Designing a nanobody against a NUDIX hydrolase

The target is a NUDIX hydrolase from Pseudomonadota.

Target sequence: MAGVEVDPQMKEISNVILMRDNKILLGLRSADRATFPGCWAVPGGHLEPGETAEEAALREMQEELGVSVGNLSVLEPIALEADNQSILFHMFTATQWQGGEPLIQNEEHSKIHWFSITEACVLENLALEGYRKCFSALTED

Starting nanobody sequence: EVQLVESGGGLVQAGESLRLSCAASGSSSEFDYMGWYRQPPGKQREGVAAIIGKGKIFYAESVKGRFAISKANAKNTVYLQMNSLRPEDTAVYYCKVSLGFNSYWGQGTQVTVSS

A model of the two together, with the target as the first chain:
């Protein structure tokens, strides 16, 4: 057995938490999205066939925010069971990128905002409750 | 199945203190998130304080230094000590707990701070 077997119904998503000045960047999902409309989410998207989680993370940052991320740090993934689907969110952080200020490049988000980690942890409308534990781990004790 | 019982609200004068409590029942596991939100009159509900994961504590800037959140794990109970209350703290306060990806809300308790 070569590594972890993937359920054929499992979806995989890569998310990147861009970090700057002790803040993290979240996107407000557009009101017309099929999932989590109007919720703050970590930017990212689905893996394409044949992509690794890291490759998808880099591609999504370019597509969604127009930035080329230099280094990714791996965080604990978030696993969600919903509607007879398993979804695995590969979570990354990045503190360095090229391409200037991250800016919305498509209609998937209506806006982006830099939150302090404390603010992000207590937002009512986060797309995933699992984000809170993830964000809380980014602060110093 | 998870049920939340909130208590401790009421009417107080500015500068006074209140202590809210929220007891959660119907779960044998510890919650990953226990916290408080509030909805001021005519405004959107906002986060106030939370205990997340292995006990990391977070506060909204508007209450930092005045409010203190704590929990009693043996009773699955979260508390909010509210000191130096201001009229701006007037709101319905809701407790929220989460286990995994499920979240549960209390029905709310009114806190009114008169000047």
């Amino acid at each position: 057995m070569a590594g972890v077997e993937v359920d054929p119904q499992m979806k995989e998503i890569s998310n990147v938490i861009l970090m700057r000045d002790n803040k993290i960047l979240l996107g407000l999902r557009s009101a017309d999205r099929a999932t989590f409309p109007g919720c703050w989410a970590v930017p990212g998207g689905h893996l394409e066939p044949g992509e690794t989680a890291e490759e998808a993370a880099l591609r999504e940052m370019q597509e969604e925010l127009g930035v080329s991320v230099g280094n990714l740090s791996v965080l604990e993934p978030i696993a969600l069971e919903a509607d007879n689907q398993s979804i695995l969110f590969h979570m990354f952080t990045a503190t360095q990128w090229q391409g200037g200020e991250p800016l919305i490049q498509n209609e998937e988000h209506s806006k982006i905002h830099w939150f302090s980690i404390t603010e992000a942890c207590v937002l009512e409308n986060l797309a995933l409750e699992g984000y809170r534990k993830c964000f809380s781990a980014l602060t110093e004790d | 199945e998870v049920q939340l019982v909130e208590s401790g609200g009421g009417l107080v004068q500015a500068g006074e203190s209140l202590r809210l409590s929220c007891a959660a029942s119907g779960s044998s596991s510890e919650f990953d998130y226990m916290g408080w939100y509030r909805q001021p009159p005519g405004k959107q509900r906002e986060g106030v304080a939370a205990i997340i994961g292995k006990g990391k504590i977070f506060y909204a800037e508007s209450v930092k230094g005045r409010f203190a959140i704590s929990k009693a794990n043996a009773k699955n109970t979260v508390y909010l000590q509210m000191n130096s209350l201001r009229p701006e703290d007037t709101a319905v306060y809701y407790c929220k707990v989460s286990l995994g990806f499920n979240s549960y809300w209390g029905q709310g308790t009114q806190v009114t701070v008169s000047s």

All structures and binding effects described here are computed predictions, and none has been measured.

1. What does S103→M in the nanobody's CDR3 loop do? Prediction: Binding is reduced relative to the starting design. A small hydroxyl side chain gives way to a longer, hydrophobic one. Neither version has a reliably modelled position on the target, so contacts cannot explain the drop. The starting design remains the current lead.

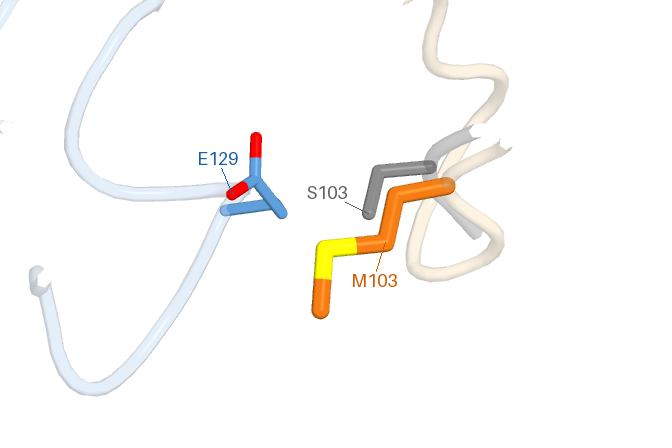
S103→M is shown near target E129, with the old side chain gray, the new one orange and the target blue. In every panel, a dashed line is a polar contact in that particular model; only those that persist from model to model count as bonds in the text.

2. What happens with K56→Y in CDR2, plus F101→Y and S103→T in CDR3? Prediction: This mutant binds worse than the current lead. It trades a positive charge for an aromatic ring, adds a hydroxyl at 101 and adds a methyl group at 103. Its placement is uncertain, and the substitutions are dropped.

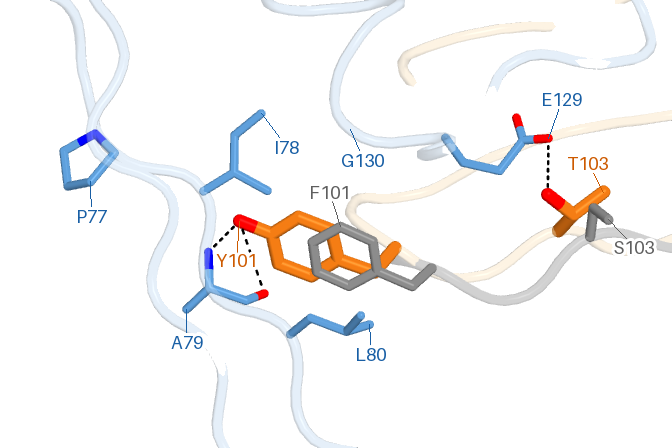
F101→Y and S103→T are shown with target I78, A79, L80, E129 and G130.

3. How do I52→Y and K56→L in CDR2 fare? Prediction: Affinity is lower than for the current lead. The loop gains a bulky ring and exchanges a charged lysine for a nonpolar leucine. No dependable binding arrangement emerges to suggest a cause, and neither substitution is kept.

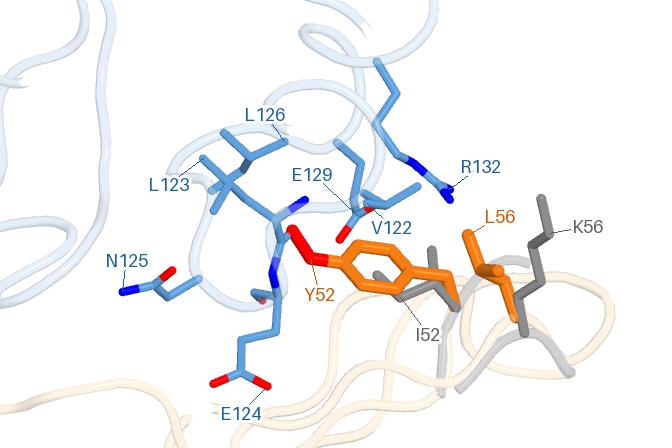
I52→Y and K56→L are shown near target V122, E124, E129 and R132, with the old binder overlaid on the new pose.

4. What about K56→F alone? Prediction: The mutant is inferior by the score, and its position on the target remains unresolved. Tyrosine, leucine and phenylalanine at 56 have now each appeared in a poorer design. The lysine may be worth having, although only this mutant tests its replacement separately. K56 stays.

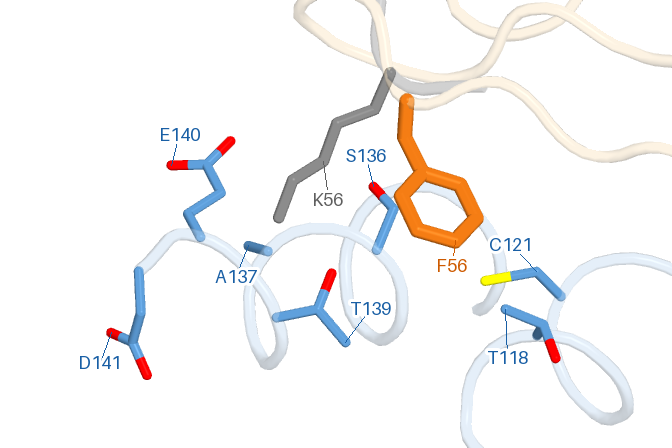
K56→F is shown with target S136, A137, T139, E140 and D141.

5. What follows from I52→L and F58→S in CDR2, with G100→R in CDR3? Prediction: Binding is reduced. These substitutions reshape a hydrophobic side chain, remove an aromatic ring and put a long, positive residue in place of a flexible glycine. The modelled complex is too uncertain to say which matters, and the starting design stands.

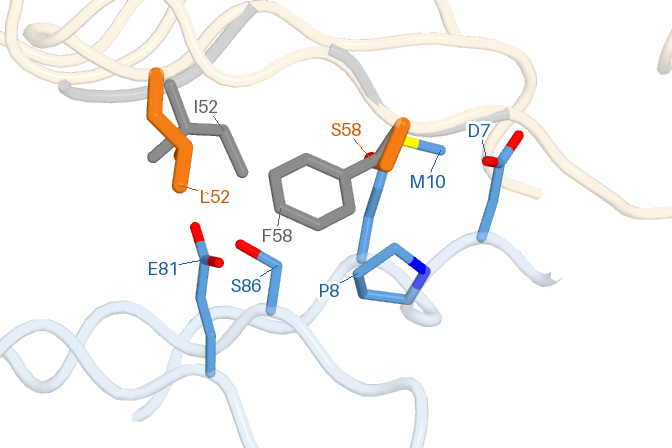
F58→S and I52→L are shown near target D7, P8, M10, E81 and S86, with the old binder overlaid on the new pose.

6. How does Y33→N in CDR1 combine with K56→R and F58→S in CDR2? Prediction: The combination binds worse than the current lead. Position 56 keeps its positive charge, while two aromatic residues become small and polar. There are again no trustworthy contacts to interpret, and the mutant is set aside.

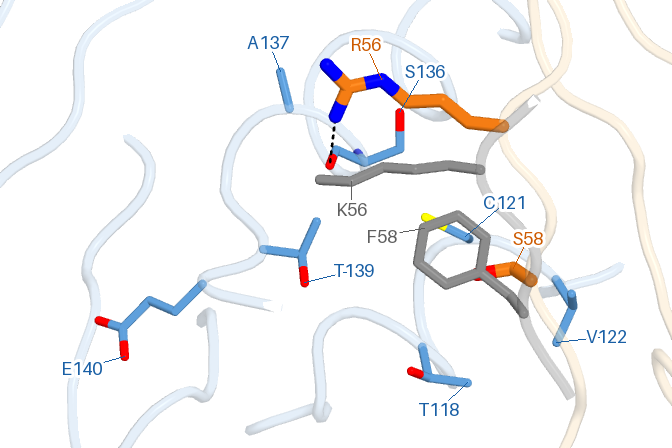
K56→R and F58→S are shown with target T118, C121, V122, S136 and T139.

7. What is the effect of F58→Y in CDR2, with S98→A and F101→E in CDR3? Prediction: Binding is greatly improved, and the nanobody now takes up a well-defined position. Its Y58 rests against target T118, C121 and S136, and its A98 against target E129. Binder E101 lies along target L80, L128 and E129 and hydrogen bonds to the backbone of target E129 and G130.

These last two residues begin a helix, where exposed backbone NH groups typically welcome a negative carboxylate. Phenylalanine cannot make such bonds, which offers a plausible explanation, though the three substitutions are not tested separately. All are carried forward in the new current lead.

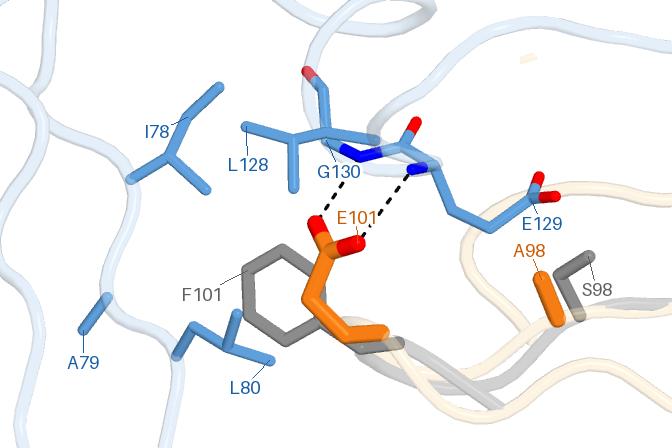
F101→E and S98→A are shown with target L80, L128, E129 and G130.

8. What do G100→Y and E101→H do in CDR3? Prediction: Affinity is far lower, and the nanobody can no longer be placed reliably. In the current lead, binder G100 only grazes target E129, while binder E101 bonds to the start of the helix. Histidine may be a poor substitute for the carboxylate, or tyrosine may crowd or stiffen the loop. Neither is kept.

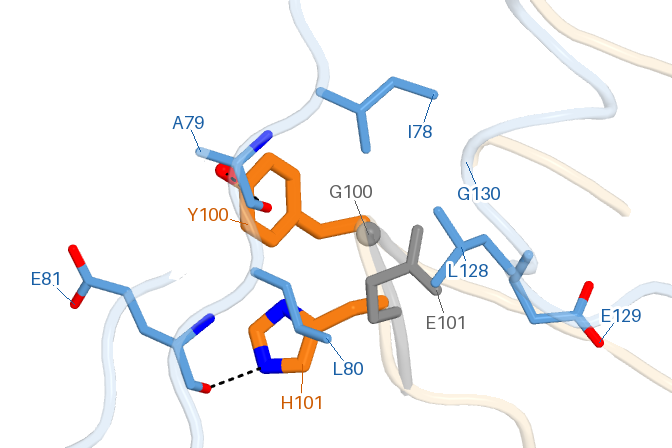
E101→H and G100→Y are shown with target L80, E81, L128, E129 and G130.

9. How does the design respond to Y33→G in CDR1 and S103→Q in CDR3? Prediction: Binding is improved. Binder Q103 keeps serine's contact with target E129 and adds a hydrogen bond, plausibly because its amide reaches farther. Binder G33 loses tyrosine's packing against target R132 and makes no consistent contact.

Elsewhere, binder K56 gains contact with target D141, and binder Y58 a hydrogen bond to target S136. In the nanobody's framework, Y37 loses its hydrogen bond to target R132, and W105 its contact with target E124. The net gain belongs to the pair of substitutions, and this mutant becomes the current lead.

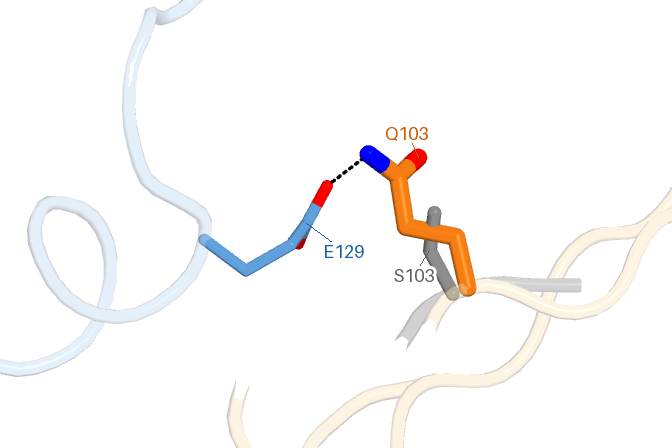
S103→Q is shown with target E129.

10. What does G33→T do by itself? Prediction: Affinity is higher. Threonine restores the packing against target R132 that glycine lacks, and binder I52 gains contact with target S136. A compact, uncharged side chain appears to fill useful space here. This also suggests that the previous gain need not have come from emptying position 33. T33 joins the current lead.

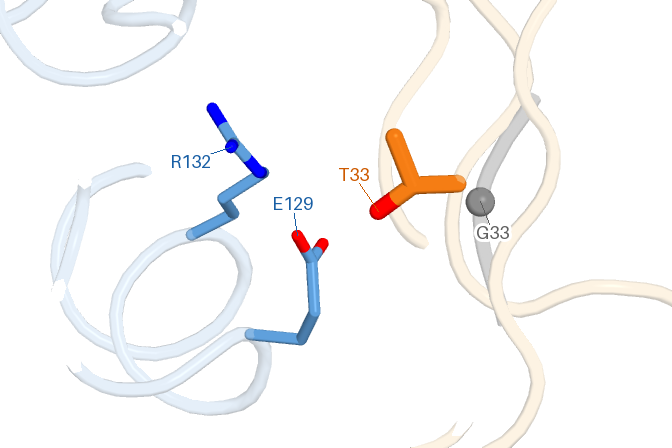
G33→T is shown with target E129 and R132.

11. What comes of A50→E and Y58→R in CDR2? Prediction: The mutant binds far worse, and its placement becomes uncertain. In the current lead, binder A50 just brushes target C121 and V122. Binder Y58 lies against target T118, C121 and S136 and hydrogen bonds to target S136 and T139. Long, charged side chains probably suit this partly hydrophobic patch poorly, though either substitution could be responsible. A50 and Y58 stay.

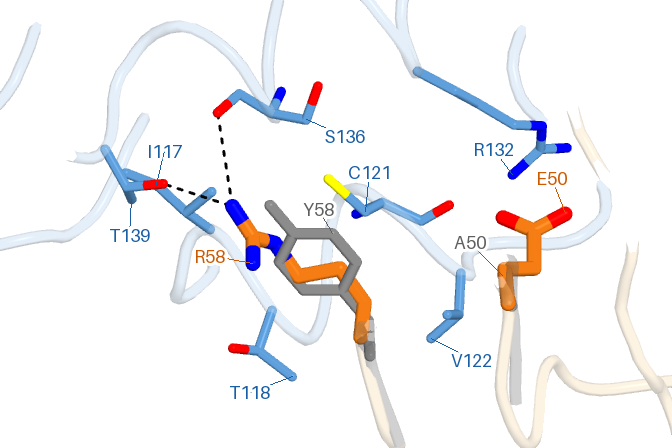
Y58→R and A50→E are shown with target T118, C121, V122, S136 and T139.

12. How do T33→D in CDR1 and E101→N in CDR3 compare with the current lead? Prediction: Binding is reduced. Binder D33 gives up threonine's packing on target R132 and brings a negative charge close to target E129, which probably repels it. Binder N101 keeps the backbone hydrogen bonds and the contact with target L80, but the shorter, neutral residue no longer packs against target L128 or E129. Binder Q103 also loses its hydrogen bond to target E129. Either substitution may contribute, and both are discarded.

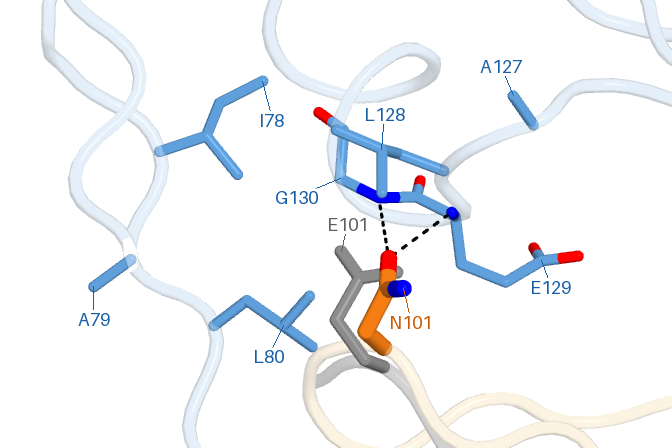
E101→N is shown with target L80, A127, L128, E129 and G130.

13. What happens when CDR2 takes G53→S, Y58→L and Y59→K? Prediction: The mutant is far inferior by the score and has no dependable position on the target. Before the change, binder G53 makes only slight contact with target K133, as does binder Y59 with target T118 and V122. Binder Y58 is much more involved, so losing its ring and hydroxyl is a likely cause, but the other substitutions could also disturb the loop. The current lead is retained.

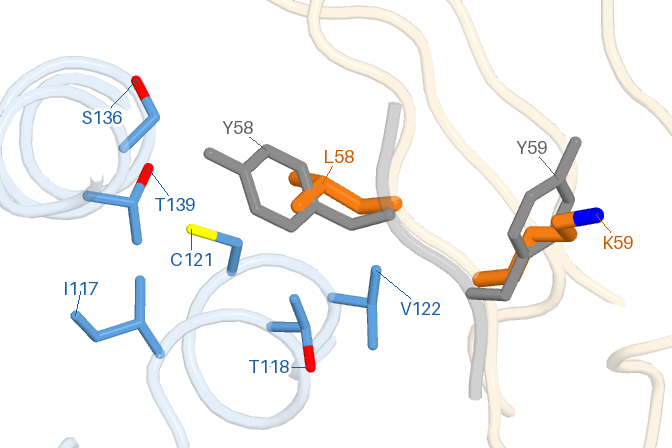
Y58→L and Y59→K are shown with target T118, C121, V122, S136 and T139.

14. What does I57→K in CDR2 do? Prediction: Binding is essentially unchanged. Neither isoleucine nor lysine makes a lasting contact with the target, although both neighbouring binder residues do. The side chain probably points away from the interface, where a new charge matters little. The current lead keeps I57.

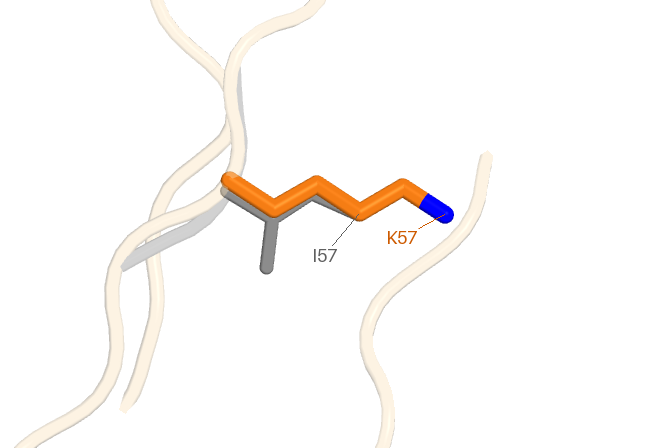
I57→K is shown with no target residue close enough to be drawn.

15. How does A98→W in CDR3 fare? Prediction: Affinity is far lower. Alanine's methyl group sits against target E129, whereas the tryptophan mutant has no well-defined binding arrangement. The large ring system probably cannot fit in the available space, so it may push the two surfaces apart. A98 is retained.

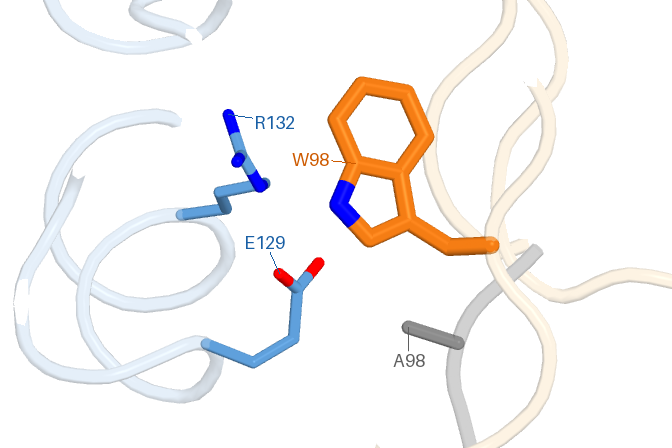
A98→W is shown with target E129 and R132.

16. What is the effect of E101→L alone? Prediction: Binding is greatly reduced. Leucine still touches target L80, but loses the packing against target L128 and E129 and the backbone hydrogen bonds to target E129 and G130. The salt bridge from binder K56 to target D141 also disappears, as does the hydrogen bond from binder Q103 to target E129. A regained hydrogen bond from binder Y37 to target R132 does not compensate. Since leucine has broadly similar bulk, the result suggests that glutamate's polar end is what this site needs. E101 stays.

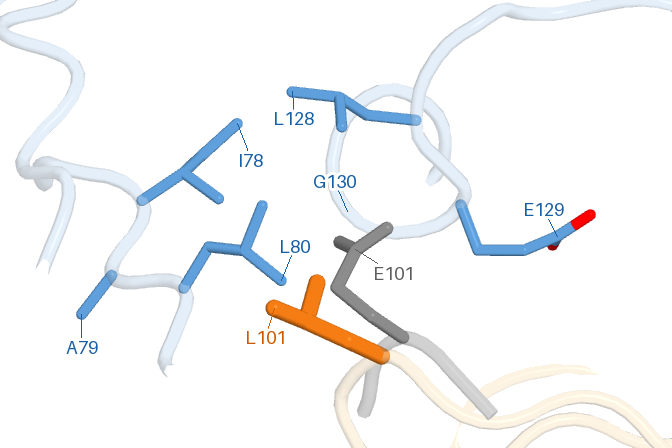
E101→L is shown with target L80, L128, E129 and G130.

The best design overall is mutant 10, which is predicted to bind far better than the starting nanobody. Relative to the start, it carries Y33→T, F58→Y, S98→A, F101→E and S103→Q.

Final nanobody sequence: EVQLVESGGGLVQAGESLRLSCAASGSSSEFDTMGWYRQPPGKQREGVAAIIGKGKIYYAESVKGRFAISKANAKNTVYLQMNSLRPEDTAVYYCKVALGENQYWGQGTQVTVSS

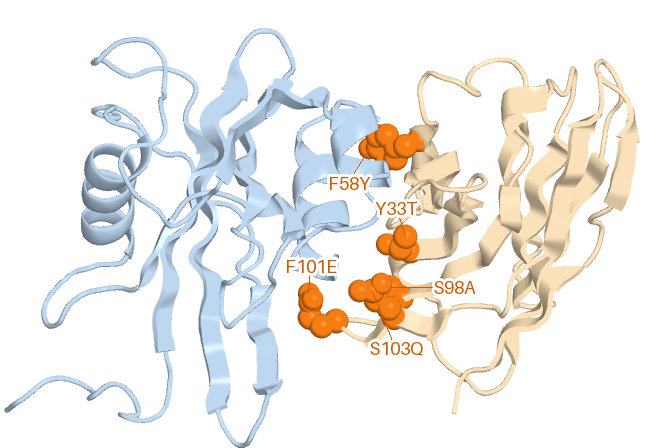
The final complex is shown with the target pale blue, the binder pale orange and side chains that differ from the start as orange spheres.

What does this target want from a binder? In CDR3, the predictions favor a close, polar fit around the helix that begins at target E129. Glutamate at binder position 101 has the clearest support, bonding to the backbone there while lying against target L80 and L128. Beside it, they favor a small residue such as alanine at 98 and, less certainly, a hydrogen-bonding glutamine at 103.

In the other loops, they favor a compact threonine at 33 against target R132, and tyrosine at 58 to cover target T118 and C121 and bond to target S136 and T139. Binder I52 adds packing nearby. Inherited salt bridges complete the modelled interface: binder D32 with target K133, binder R45 with target E124, binder K56 with target D141, and binder K96 with target E129. The nanobody's Y37 and W105 also lie against target E124 in the final model.

The predictions argue most directly against bulk at binder position 98 and hydrophobic replacements at 56 or 101. Negative charge at 33 or 50, and loss of the ring at 58, also look unfavorable, although that evidence comes only from combined substitutions.